The site on this MarR family transcriptional regulator from Thomasclavelia posed a problem of mixed chemistry. Hydrophobic side chains from helices and strands lay among charges and exposed backbone groups, so an antibody Fv had to cover greasy surface without leaving its polar neighbors unsatisfied. All structures here were predicted, and effects on binding were computed from them, not measured.

Target sequence: MTEPQWQILSKNIQLFHSFARMILTQEKLRSLTANEMEIISHIYLSKEHQTPLSISQATNMKKEAVSRSLKNLFNKKLLNKIKCPFDERSYYLIITPRGLLEMDKNYQILLKPYIFLKQELGEETFHNLIQSIEKANSLFKLYKEMESINEIL

Starting Fv: VH: QVQLQESGPGLVKPSETLSLTCTVSGGSNGLYHDSWIRQPPGKGLEWIGYIINDGQTVYNPSLKSRVTISVDTAKNQFSLNLNSVTAADTAVYYCARNSYGDLLSGGSGGITSVWGQGTPVTVSS VL: DIVMTQSPLSLPVTPGEPASMSCRSSQSLQDDDGINDLDWYLQKPGQSPQLLIYLNTDRASGVSDRFSGSGSGTNFTLKISRVEAEDVGVYYCMQEYDLQITFGPGTKVDIK

Modelled complex:
């Protein structure tokens, strides 16, 4: 009993969308935006003091997005600042204890569906799933590059 | 199970540098900062400073000119250097780790605080 | 610089009865969301301090529900609903509102 190839591919598209929707729906439960999480995580992992400029350079975010995200993080008391002793226009960003607690809560939300999948699929099956996604992402990067070359020609 | 142990000399001469090391065992699967705290004989607790992960330091302003906290990740250690000590620096010195949840367990968040036993340090000629 | 004070400095208690102690800060520890950055520690005789309460009201893991924190702004209270012999020690409040951390002078709790 063989279905037409287009029907099989269409079901696969819907399967992919269902999987992605689950992950994105879980991510919407966060109290911090994706940009806020990226900024505060970068600060935590850095060995050097960070400034608004260094955040913009490291994350490739536009300065306006960085400024807006930092304003929100300060208002929530998740970051604080120390004046740079050599440049009054610049300041160093410090994660507060409340910032660390909020980061943990948000990471728990992001990790839960993946921890569940690892537990239910088992280590080997989960690893193979992640490897397949990684390979697919690499192939899509190539696909996009080839599309750009064809457009120029 | 995180455990902390202070080590270093119990006697330091005035004007010298006090150097202490805290060895961390058990590790952390999450976010943390590591602190040094001291308690003069018969007195209350005084925060010295903390280091977030292995990078950013925050120091007590009254000690900032004399204090350095650093990390040796290869040895799972963090250290305190306090320069130019006087008799006023005589205290029991504690290291502590505040951990913010456990990212890999999927369990509830919250703060845990684990302290070393404390190491007495006397500043005397 | 945030100054922390505690009262009473010495608190004699009777096992089985409630106990209460106060902590005051020289400026508000409350943020715009109504959260207060105040912690309570207990140092039992001969031991290192242990965390009881963080963010004014949240009990640390493994801490008895006999302990509760309350208050806001500049005035905070730690309550023990029913004192036990193991509750003897010095109770410190601590603030983490800004980058500076300060402890109160402590309330020494003794059985009478």
């Amino acid at each position: 009993m063989t279905e037409p190839q287009w029907q099989i591919l269409s079901k696969n598209i819907q399967l992919f969308h269902s999987f992605a929707r689950m992950i994105l729906t879980q991510e919407k439960l966060r109290s911090l935006t994706a940009n806020e999480m990226e900024i505060i995580s970068h600060i935590y992992l850095s060995k050097e003091h960070q400034t608004p400029l260094s955040i913009s350079q490291a994350t490739n975010m536009k300065k306006e997005a960085v400024s807006r995200s930092l304003k929100n993080l300060f208002n929530k008391k998740l970051l604080n600042k120390i004046k740079c002793p050599f440049d009054e226009r610049s300041y160093y960003l410090i994660i507060t204890p409340r910032g660390l607690l909020e980061m943990d809560k948000n990471y728990q939300i992001l990790l839960k569906p993946y921890i569940f999948l690892k537990q239910e699929l088992g280590e080997e099956t989960f690893h193979n799933l992640i490897q397949s996604i990684e390979k697919a992402n690499s192939l899509f990067k190539l696909y996009k590059e080839m599309e750009s070359i064809n457009e120029i020609l | 199970q995180v455990q902390l142990q202070e080590s270093g000399p119990g006697l330091v001469k005035p004007s010298e540098t006090l150097s202490l090391t805290c060895t961390v065992s058990g590790g952390s699967n999450g976010l943390y900062h590591d602190s040094w705290i001291r308690q003069p004989p018969g007195k209350g607790l005084e925060w010295i400073g903390y280091i977030i992960n292995d990078g950013q330091t925050v120091y007590n302003p009254s000690l900032k000119s004399r204090v350095t906290i650093s990390v040796d990740t290869a040895k799972n250690q963090f250290s305190l250097n306090l320069n130019s000590v006087t008799a006023a620096d005589t205290a029991v010195y504690y290291c502590a780790r505040n951990s913010y949840g456990d990212l890999l367990s999927g369990g509830s968040g919250g703060i845990t605080s684990v302290w070393g036993q404390g190491t007495p340090v006397t500043v005397s000629s | 610089d945030i100054v922390m004070t505690q009262s009473p400095l010495s608190l004699p208690v009777t096992p089985g009865e409630p106990a209460s102690m106060s902590c005051r800060s020289s400026q508000s520890l409350q943020d715009d969301d109504g959260i207060n950055d105040l912690d309570w520690y207990l140092q039992k005789p001969g031991q290192s301090p242990q965390l009881l309460i963080y963010l004014n009201t949240d009990r640390a893991s493994g801490v008895s529900d006999r302990f509760s924190g309350s208050g806001s702004g500049t005035n905070f209270t730690l309550k023990i609903s029913r004192v036990e012999a193991e509750d003897v020690g010095v109770y410190y409040c601590m603030q983490e509102y800004d980058l500076q951390i300060t402890f109160g002078p402590g309330t020494k709790v003794d059985i009478k």

H: and L: mark the binder's heavy and light chains, and unprefixed residues belong to the target. Numbering is sequential along each chain, not by an antibody convention. Each round began from the parent, the best design up to that point.

## Round 1

H:I111V/L:Q100H versus the parent: equivalent in predicted binding, so the starting design stayed. Valine at H:111 grazed Leu101 just as isoleucine had, and neither residue at L:100 made steady contact with the target.

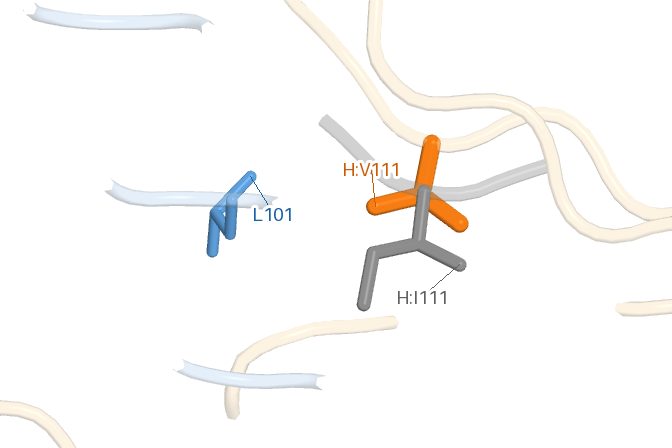
H:I111V near Leu101, with the old side chain gray, the new one orange and target residues blue. In every panel, a dashed line is a polar contact in that particular model; the text follows the consensus of the predictions, so the two can differ.

## Round 2

L:L55I/L:L99T was expected to leave affinity intact and was not kept. L:Ile55 settled against Leu101, which the leucine had only brushed, while L:Thr99 held Asn80 and Ile94 but lost Ile82. The changes may have offset each other, or both may have mattered little.

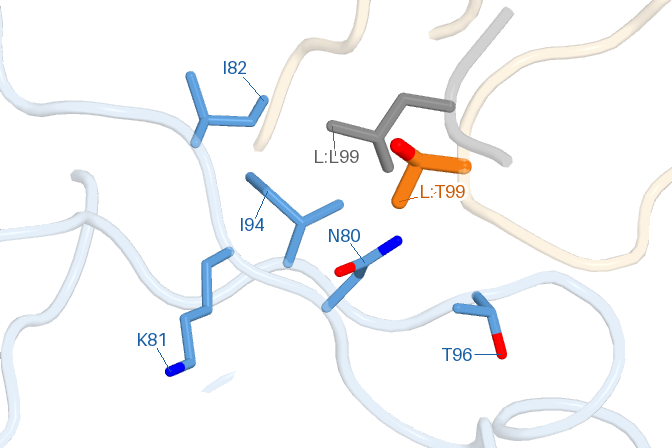
L:L99T beside Asn80, Ile82 and Ile94.

## Round 3

For H:I52M/H:D102G/L:D98E, the computed result was a large loss of binding. The variant could not be placed reliably on the target, so its contacts were unknown. H:Ile52 had packed against Tyr44 and Ile95, whereas both aspartates were peripheral, making loss of the branched isoleucine a plausible but unproven cause.

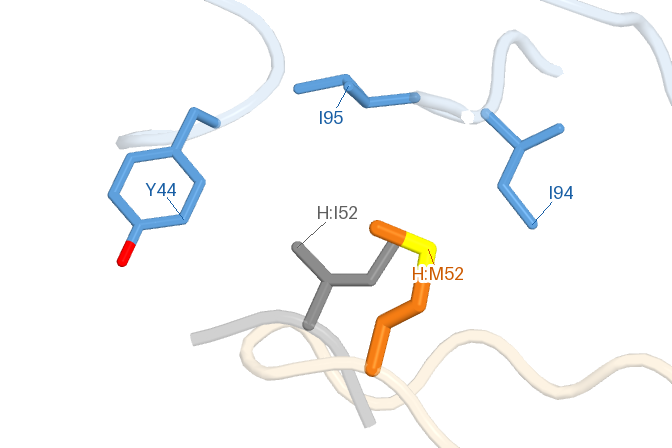
H:I52M with Tyr44, Ile94 and Ile95.

## Round 4

H:Y100V/H:G107S against the parent: predicted to be far weaker, again without a trustworthy pose. H:Tyr100 had covered Pro97, Leu100 and Leu101, while H:Gly107 merely skirted Gln108. Valine was probably too small to replace the ring, although the serine could have contributed.

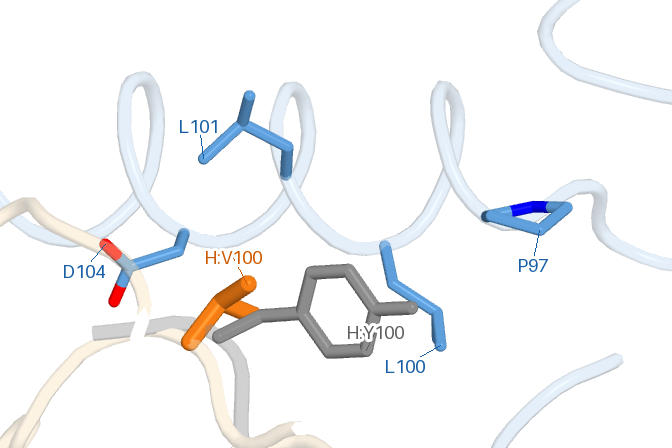
H:Y100V with Pro97, Leu100 and Leu101.

## Round 5

H:D54N/L:Q100Y was expected to raise affinity, and both mutations were carried forward. H:54 traded a salt bridge with Lys47 for a hydrogen bond to the Ile43 backbone, which an amide can donate and a carboxylate cannot. However, bonds from H:Tyr32 to Tyr44 and H:Gln56 to Ile43 disappeared, and L:Tyr100 had no steady target contact, so the contacts did not fully explain the gain.

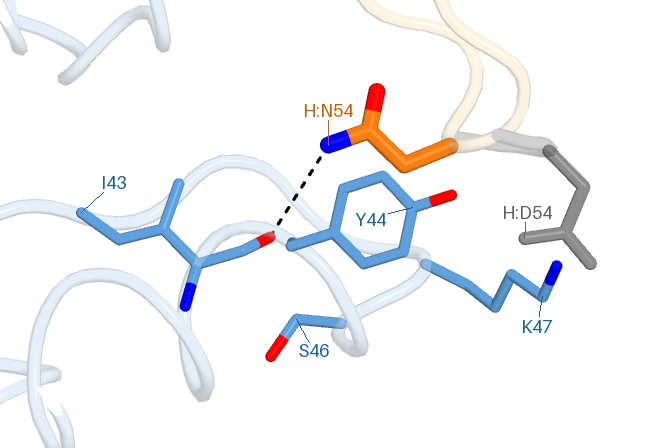
H:D54N among Ile43, Tyr44, Ser46 and Lys47.

## Round 6

Modelled binding of H:D102R/H:G110N/L:D33G showed a loss relative to the parent. All three positions gave up glancing contacts: H:102 with Asp104 and Gln108, H:110 with Leu101, and L:33 with Lys76. H:His33 also left Leu100. These losses may have outweighed a new backbone hydrogen bond from H:Gly101 to Asp104.

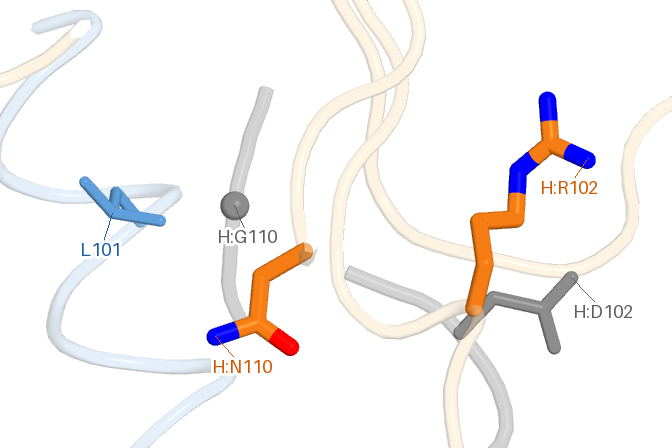
H:D102R/H:G110N shown with Leu101.

## Round 7

H:N53V/H:L103N versus the parent: weaker in the prediction. H:Val53 still lay against Tyr44 but lacked asparagine's hydrogen bond to it, and polar H:Asn103 abandoned the leucine's light contacts with Gln108, Leu111 and Ile115. H:Ile52 also lost Ile95, although H:Tyr50 gained a bond there. Either mutation could have been responsible.

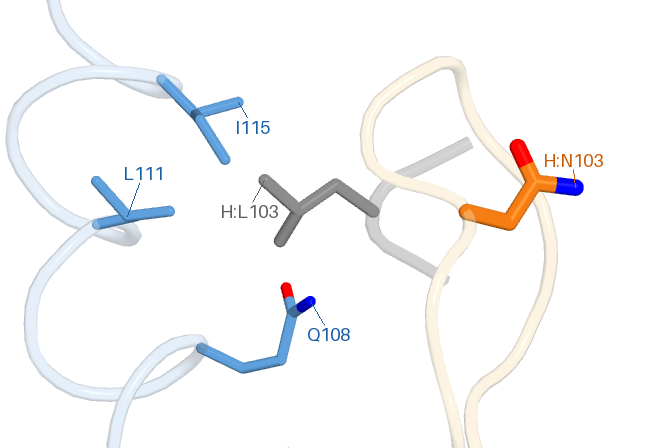
H:L103N near Gln108, Leu111 and Ile115.

## Round 8

H:L31W/H:Q56Y was expected to lower affinity sharply. H:Trp31 added Ser41 and Tyr107 to the leucine's contacts with Tyr44, Leu100, Met103 and Asp104. H:Tyr56 exchanged a hydrogen bond to the Ile95 backbone for bonds to Glu48 and Gln50, and packed more widely. The extra contacts did not explain the loss, but two bulky rings may have shifted the fit, since H:Tyr100 came off Pro97.

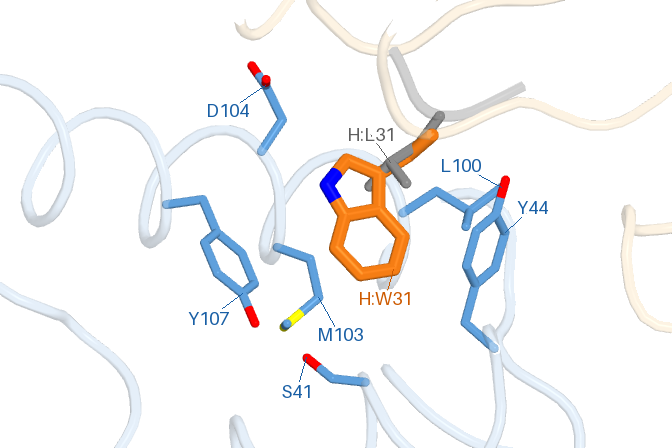
H:L31W among Ser41, Tyr44, Leu100, Met103 and Tyr107.

## Round 9

For H:L31F/H:G109S, the computed result was a gain in binding, making this the new parent. H:Phe31 kept all of leucine's partners and reached Tyr107, while H:Ser109 lost glycine's faint contacts with Leu101 and Asp104. Better filling of the largely hydrophobic patch by the phenyl ring seemed the likelier explanation, though that mutation was not tested alone.

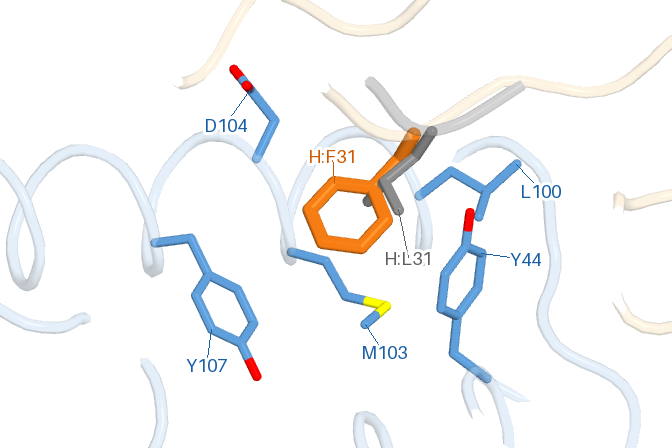
H:L31F among Tyr44, Leu100, Met103 and Tyr107.

## Round 10

H:G101S/L:L55V against the parent: predicted to be equivalent, and not retained. Where glycine had scarcely met Asp104, H:Ser101 hydrogen-bonded to both Asp104 and Gln108. L:55 stayed at the fringe of Arg98 and Leu101. The new bonds may only have repaid the cost of stripping water from these polar groups.

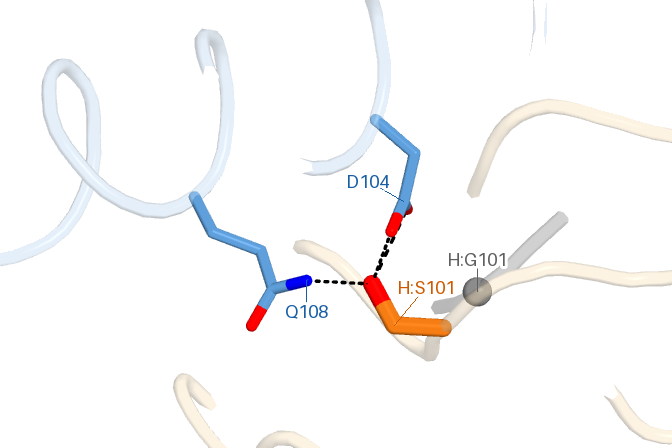
H:G101S with Asp104 and Gln108.

## Round 11

H:F31W/H:Y100F was expected to lower affinity. Tryptophan again extended to Ser41, and H:Asn54 lost a bond to the Tyr44 backbone. H:Phe100 preserved tyrosine's packing on Pro97, Leu100 and Leu101. Together with round 8, this suggested that an indole was too large at H:31, although the missing tyrosine hydroxyl could also have mattered.

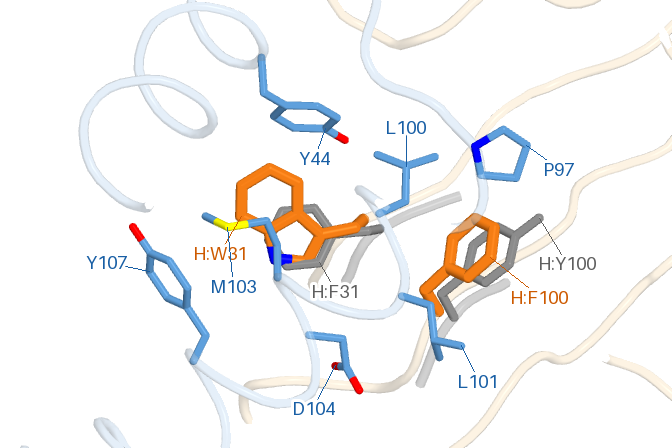
H:F31W/H:Y100F with Tyr44, Pro97, Leu100, Leu101 and Tyr107.

## Round 12

Modelled binding of H:N54M/H:G106S/L:D31E showed a gain, and all three mutations entered the parent. H:Met54 gave up asparagine's bonds to the Ile43 and Tyr44 backbone and lay against Leu45 and Lys47, whose aliphatic portions suit a flexible nonpolar chain. H:Tyr32 and H:Asn53 picked up hydrogen bonds to Tyr44, perhaps compensating.

L:Glu31 packed against Arg98 in place of aspartate's salt bridge, and H:Ser106 lost a marginal contact with Gln108. H:His33 and H:Tyr50 also lost packing around Pro97. No single mutation could be credited.

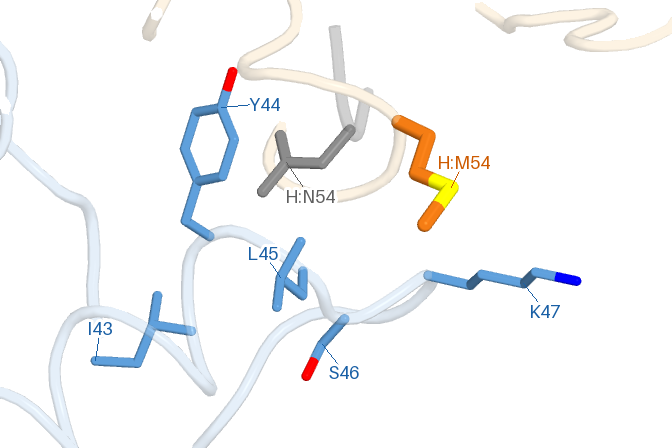
H:N54M with Ile43, Tyr44, Leu45 and Lys47.

## Round 13

H:M54N/L:E31S versus the parent: weaker in predicted binding. H:Asn54 recovered its backbone bonds, but the packing on Leu45 and Lys47 vanished, as did the bonds that H:Tyr32 and H:Asn53 had just gained. L:Ser31 hydrogen-bonded to Arg98 instead of packing against it. At either position, a polar contact may have been a poor exchange for buried surface.

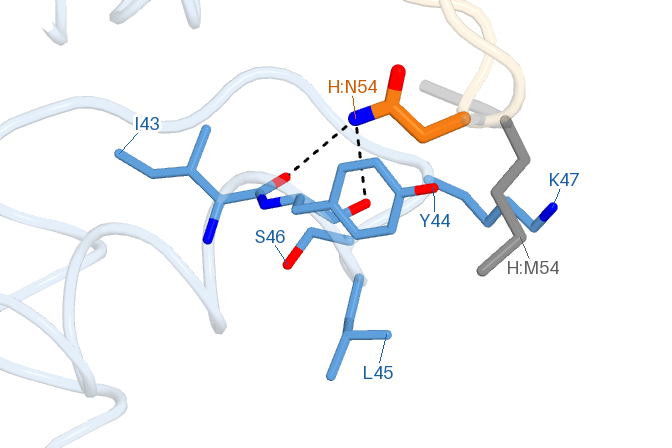
H:M54N beside target residues Ile43 through Lys47.

## Round 14

H:M54N/L:E31S/L:L99P was expected to reduce affinity. H:Asn54 bonded to the backbone of Ile43, Tyr44 and Ser46, but the methionine packing and the same neighboring bonds were lost again. L:Ser31 reached Lys77 and Arg98, while L:Pro99 kept Asn80 and Ile82 but released Ile94. Because the first two mutations had already fared worse together, proline's own effect was unclear.

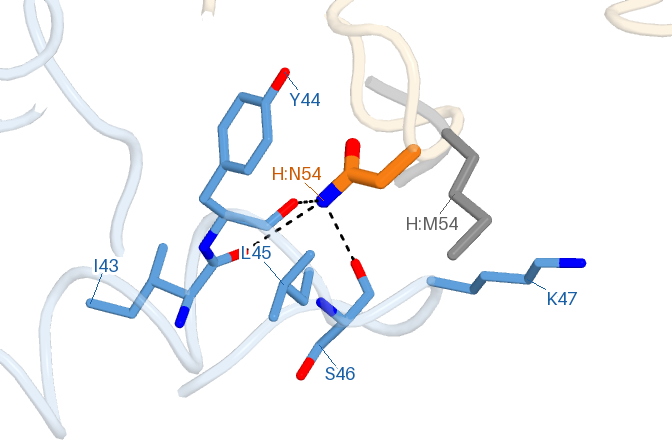
H:M54N with Ile43, Tyr44, Leu45, Ser46 and Lys47.

## Round 15

For H:T57G/L:D32Y, the computed result was a loss of binding. Glycine removed the threonine's hydrogen bond to His49, and adjacent H:Gln56 let go of Ile94 and Ile95, bonding to the Ser46 backbone instead. A more flexible loop may have cost more than L:Tyr32 gained by resting on Lys76, where aspartate had only grazed Lys77.

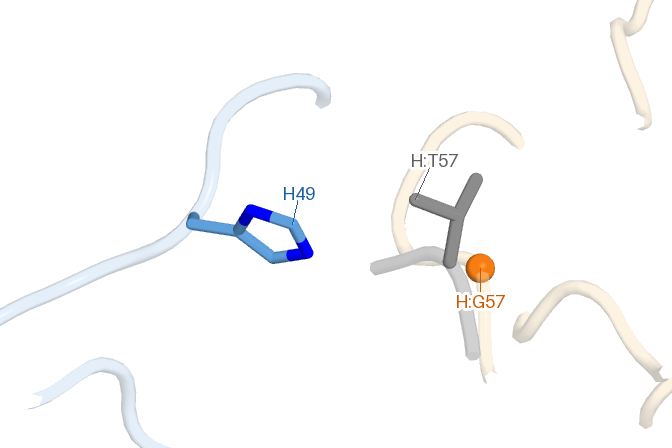
H:T57G next to His49.

## Round 16

H:M54N/L:E96D against the parent: predicted to be weaker. L:Asp96 still packed against Pro97, whereas H:Asn54 again left Leu45 and Lys47, and H:Tyr32 and H:Asn53 again lost bonds to Tyr44. With L:Glu31 unchanged this time, the case for methionine grew stronger, though it was still not isolated.

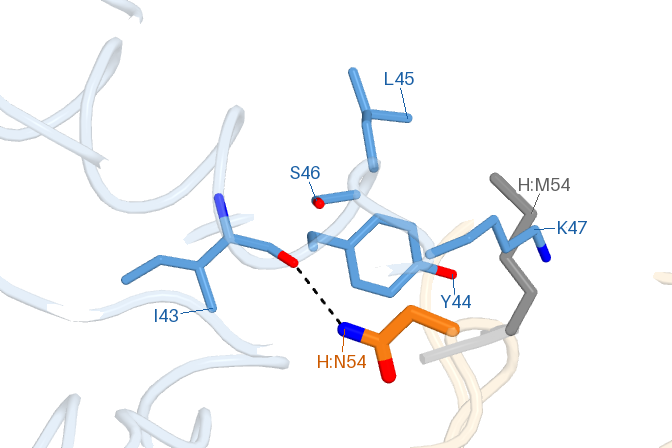
H:M54N alongside Ile43, Tyr44, Leu45 and Lys47.

## Round 17

L:D37N/L:L99G was expected to lower affinity greatly. Neutral L:Asn37 lost the salt bridge to Arg98, and L:Gly99 retained only a trace of contact with Asn80, leaving Ile82 and Ile94. Bonds from H:Gln56 to Ile95 and H:Thr57 to His49 went too, suggesting that removing a charge and a hydrophobic side chain together unsettled the wider interface.

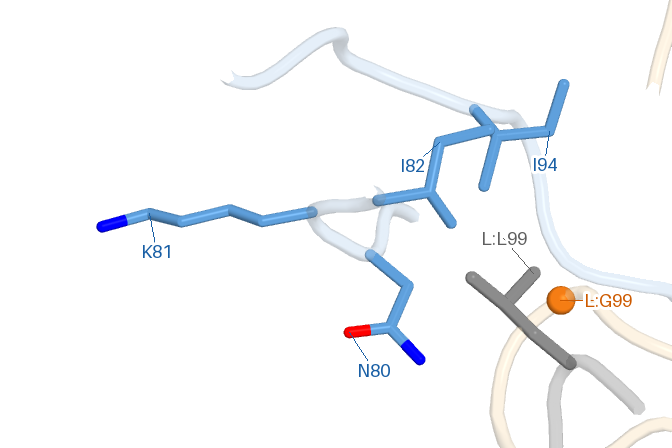
L:L99G beside Asn80, Ile82 and Ile94.

## The resulting design

The best design came from round 12 and carried H:L31F/H:D54M/H:G106S/H:G109S/L:D31E/L:Q100Y relative to the start. Its predicted binding was far better than the starting Fv's, and its interface was modelled with confidence.

Final Fv: VH: QVQLQESGPGLVKPSETLSLTCTVSGGSNGFYHDSWIRQPPGKGLEWIGYIINMGQTVYNPSLKSRVTISVDTAKNQFSLNLNSVTAADTAVYYCARNSYGDLLSSGSSGITSVWGQGTPVTVSS VL: DIVMTQSPLSLPVTPGEPASMSCRSSQSLQEDDGINDLDWYLQKPGQSPQLLIYLNTDRASGVSDRFSGSGSGTNFTLKISRVEAEDVGVYYCMQEYDLYITFGPGTKVDIK

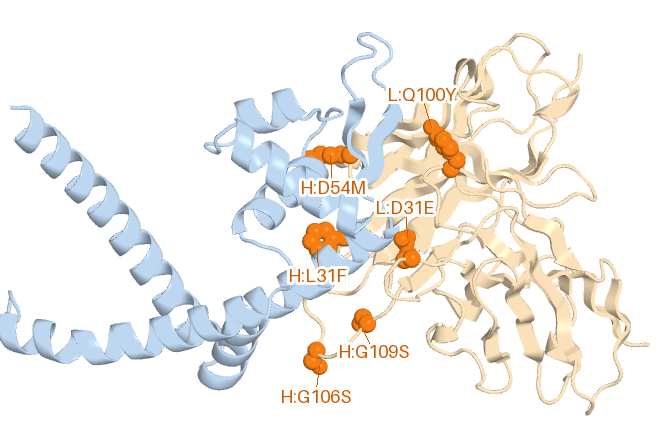
The final complex, with the target pale blue, the binder pale orange and side chains that differ from the start as orange spheres.

The predictions favored a hydrophobic center with well-sized rings: phenylalanine at H:31 against Tyr44, Leu100, Met103 and Tyr107, and tyrosine at H:100 over Pro97, Leu100 and Leu101. Around it, they favored nonpolar packing by H:Met54 on Leu45 and Lys47, H:Ile52 on Tyr44 and Ile95, and H:Leu103 on Tyr107 and Leu111. At L:99, leucine or threonine served, and both reached Ile94. The preferred polar contacts were H:Asn53 and H:Gln56 bonding to target backbone, H:Thr57 to His49, and acidic L:Asp33 and L:Asp37 pairing with Arg98.

Since mutations always came in groups, each of these preferences is an inference. With that caution, the predictions argued against tryptophan at H:31, a small residue at H:100, returning H:54 to asparagine, glycine at H:57 or L:99, and neutralizing L:37. They also gave little reason to add bulk or hydrogen bonds simply to make more contacts.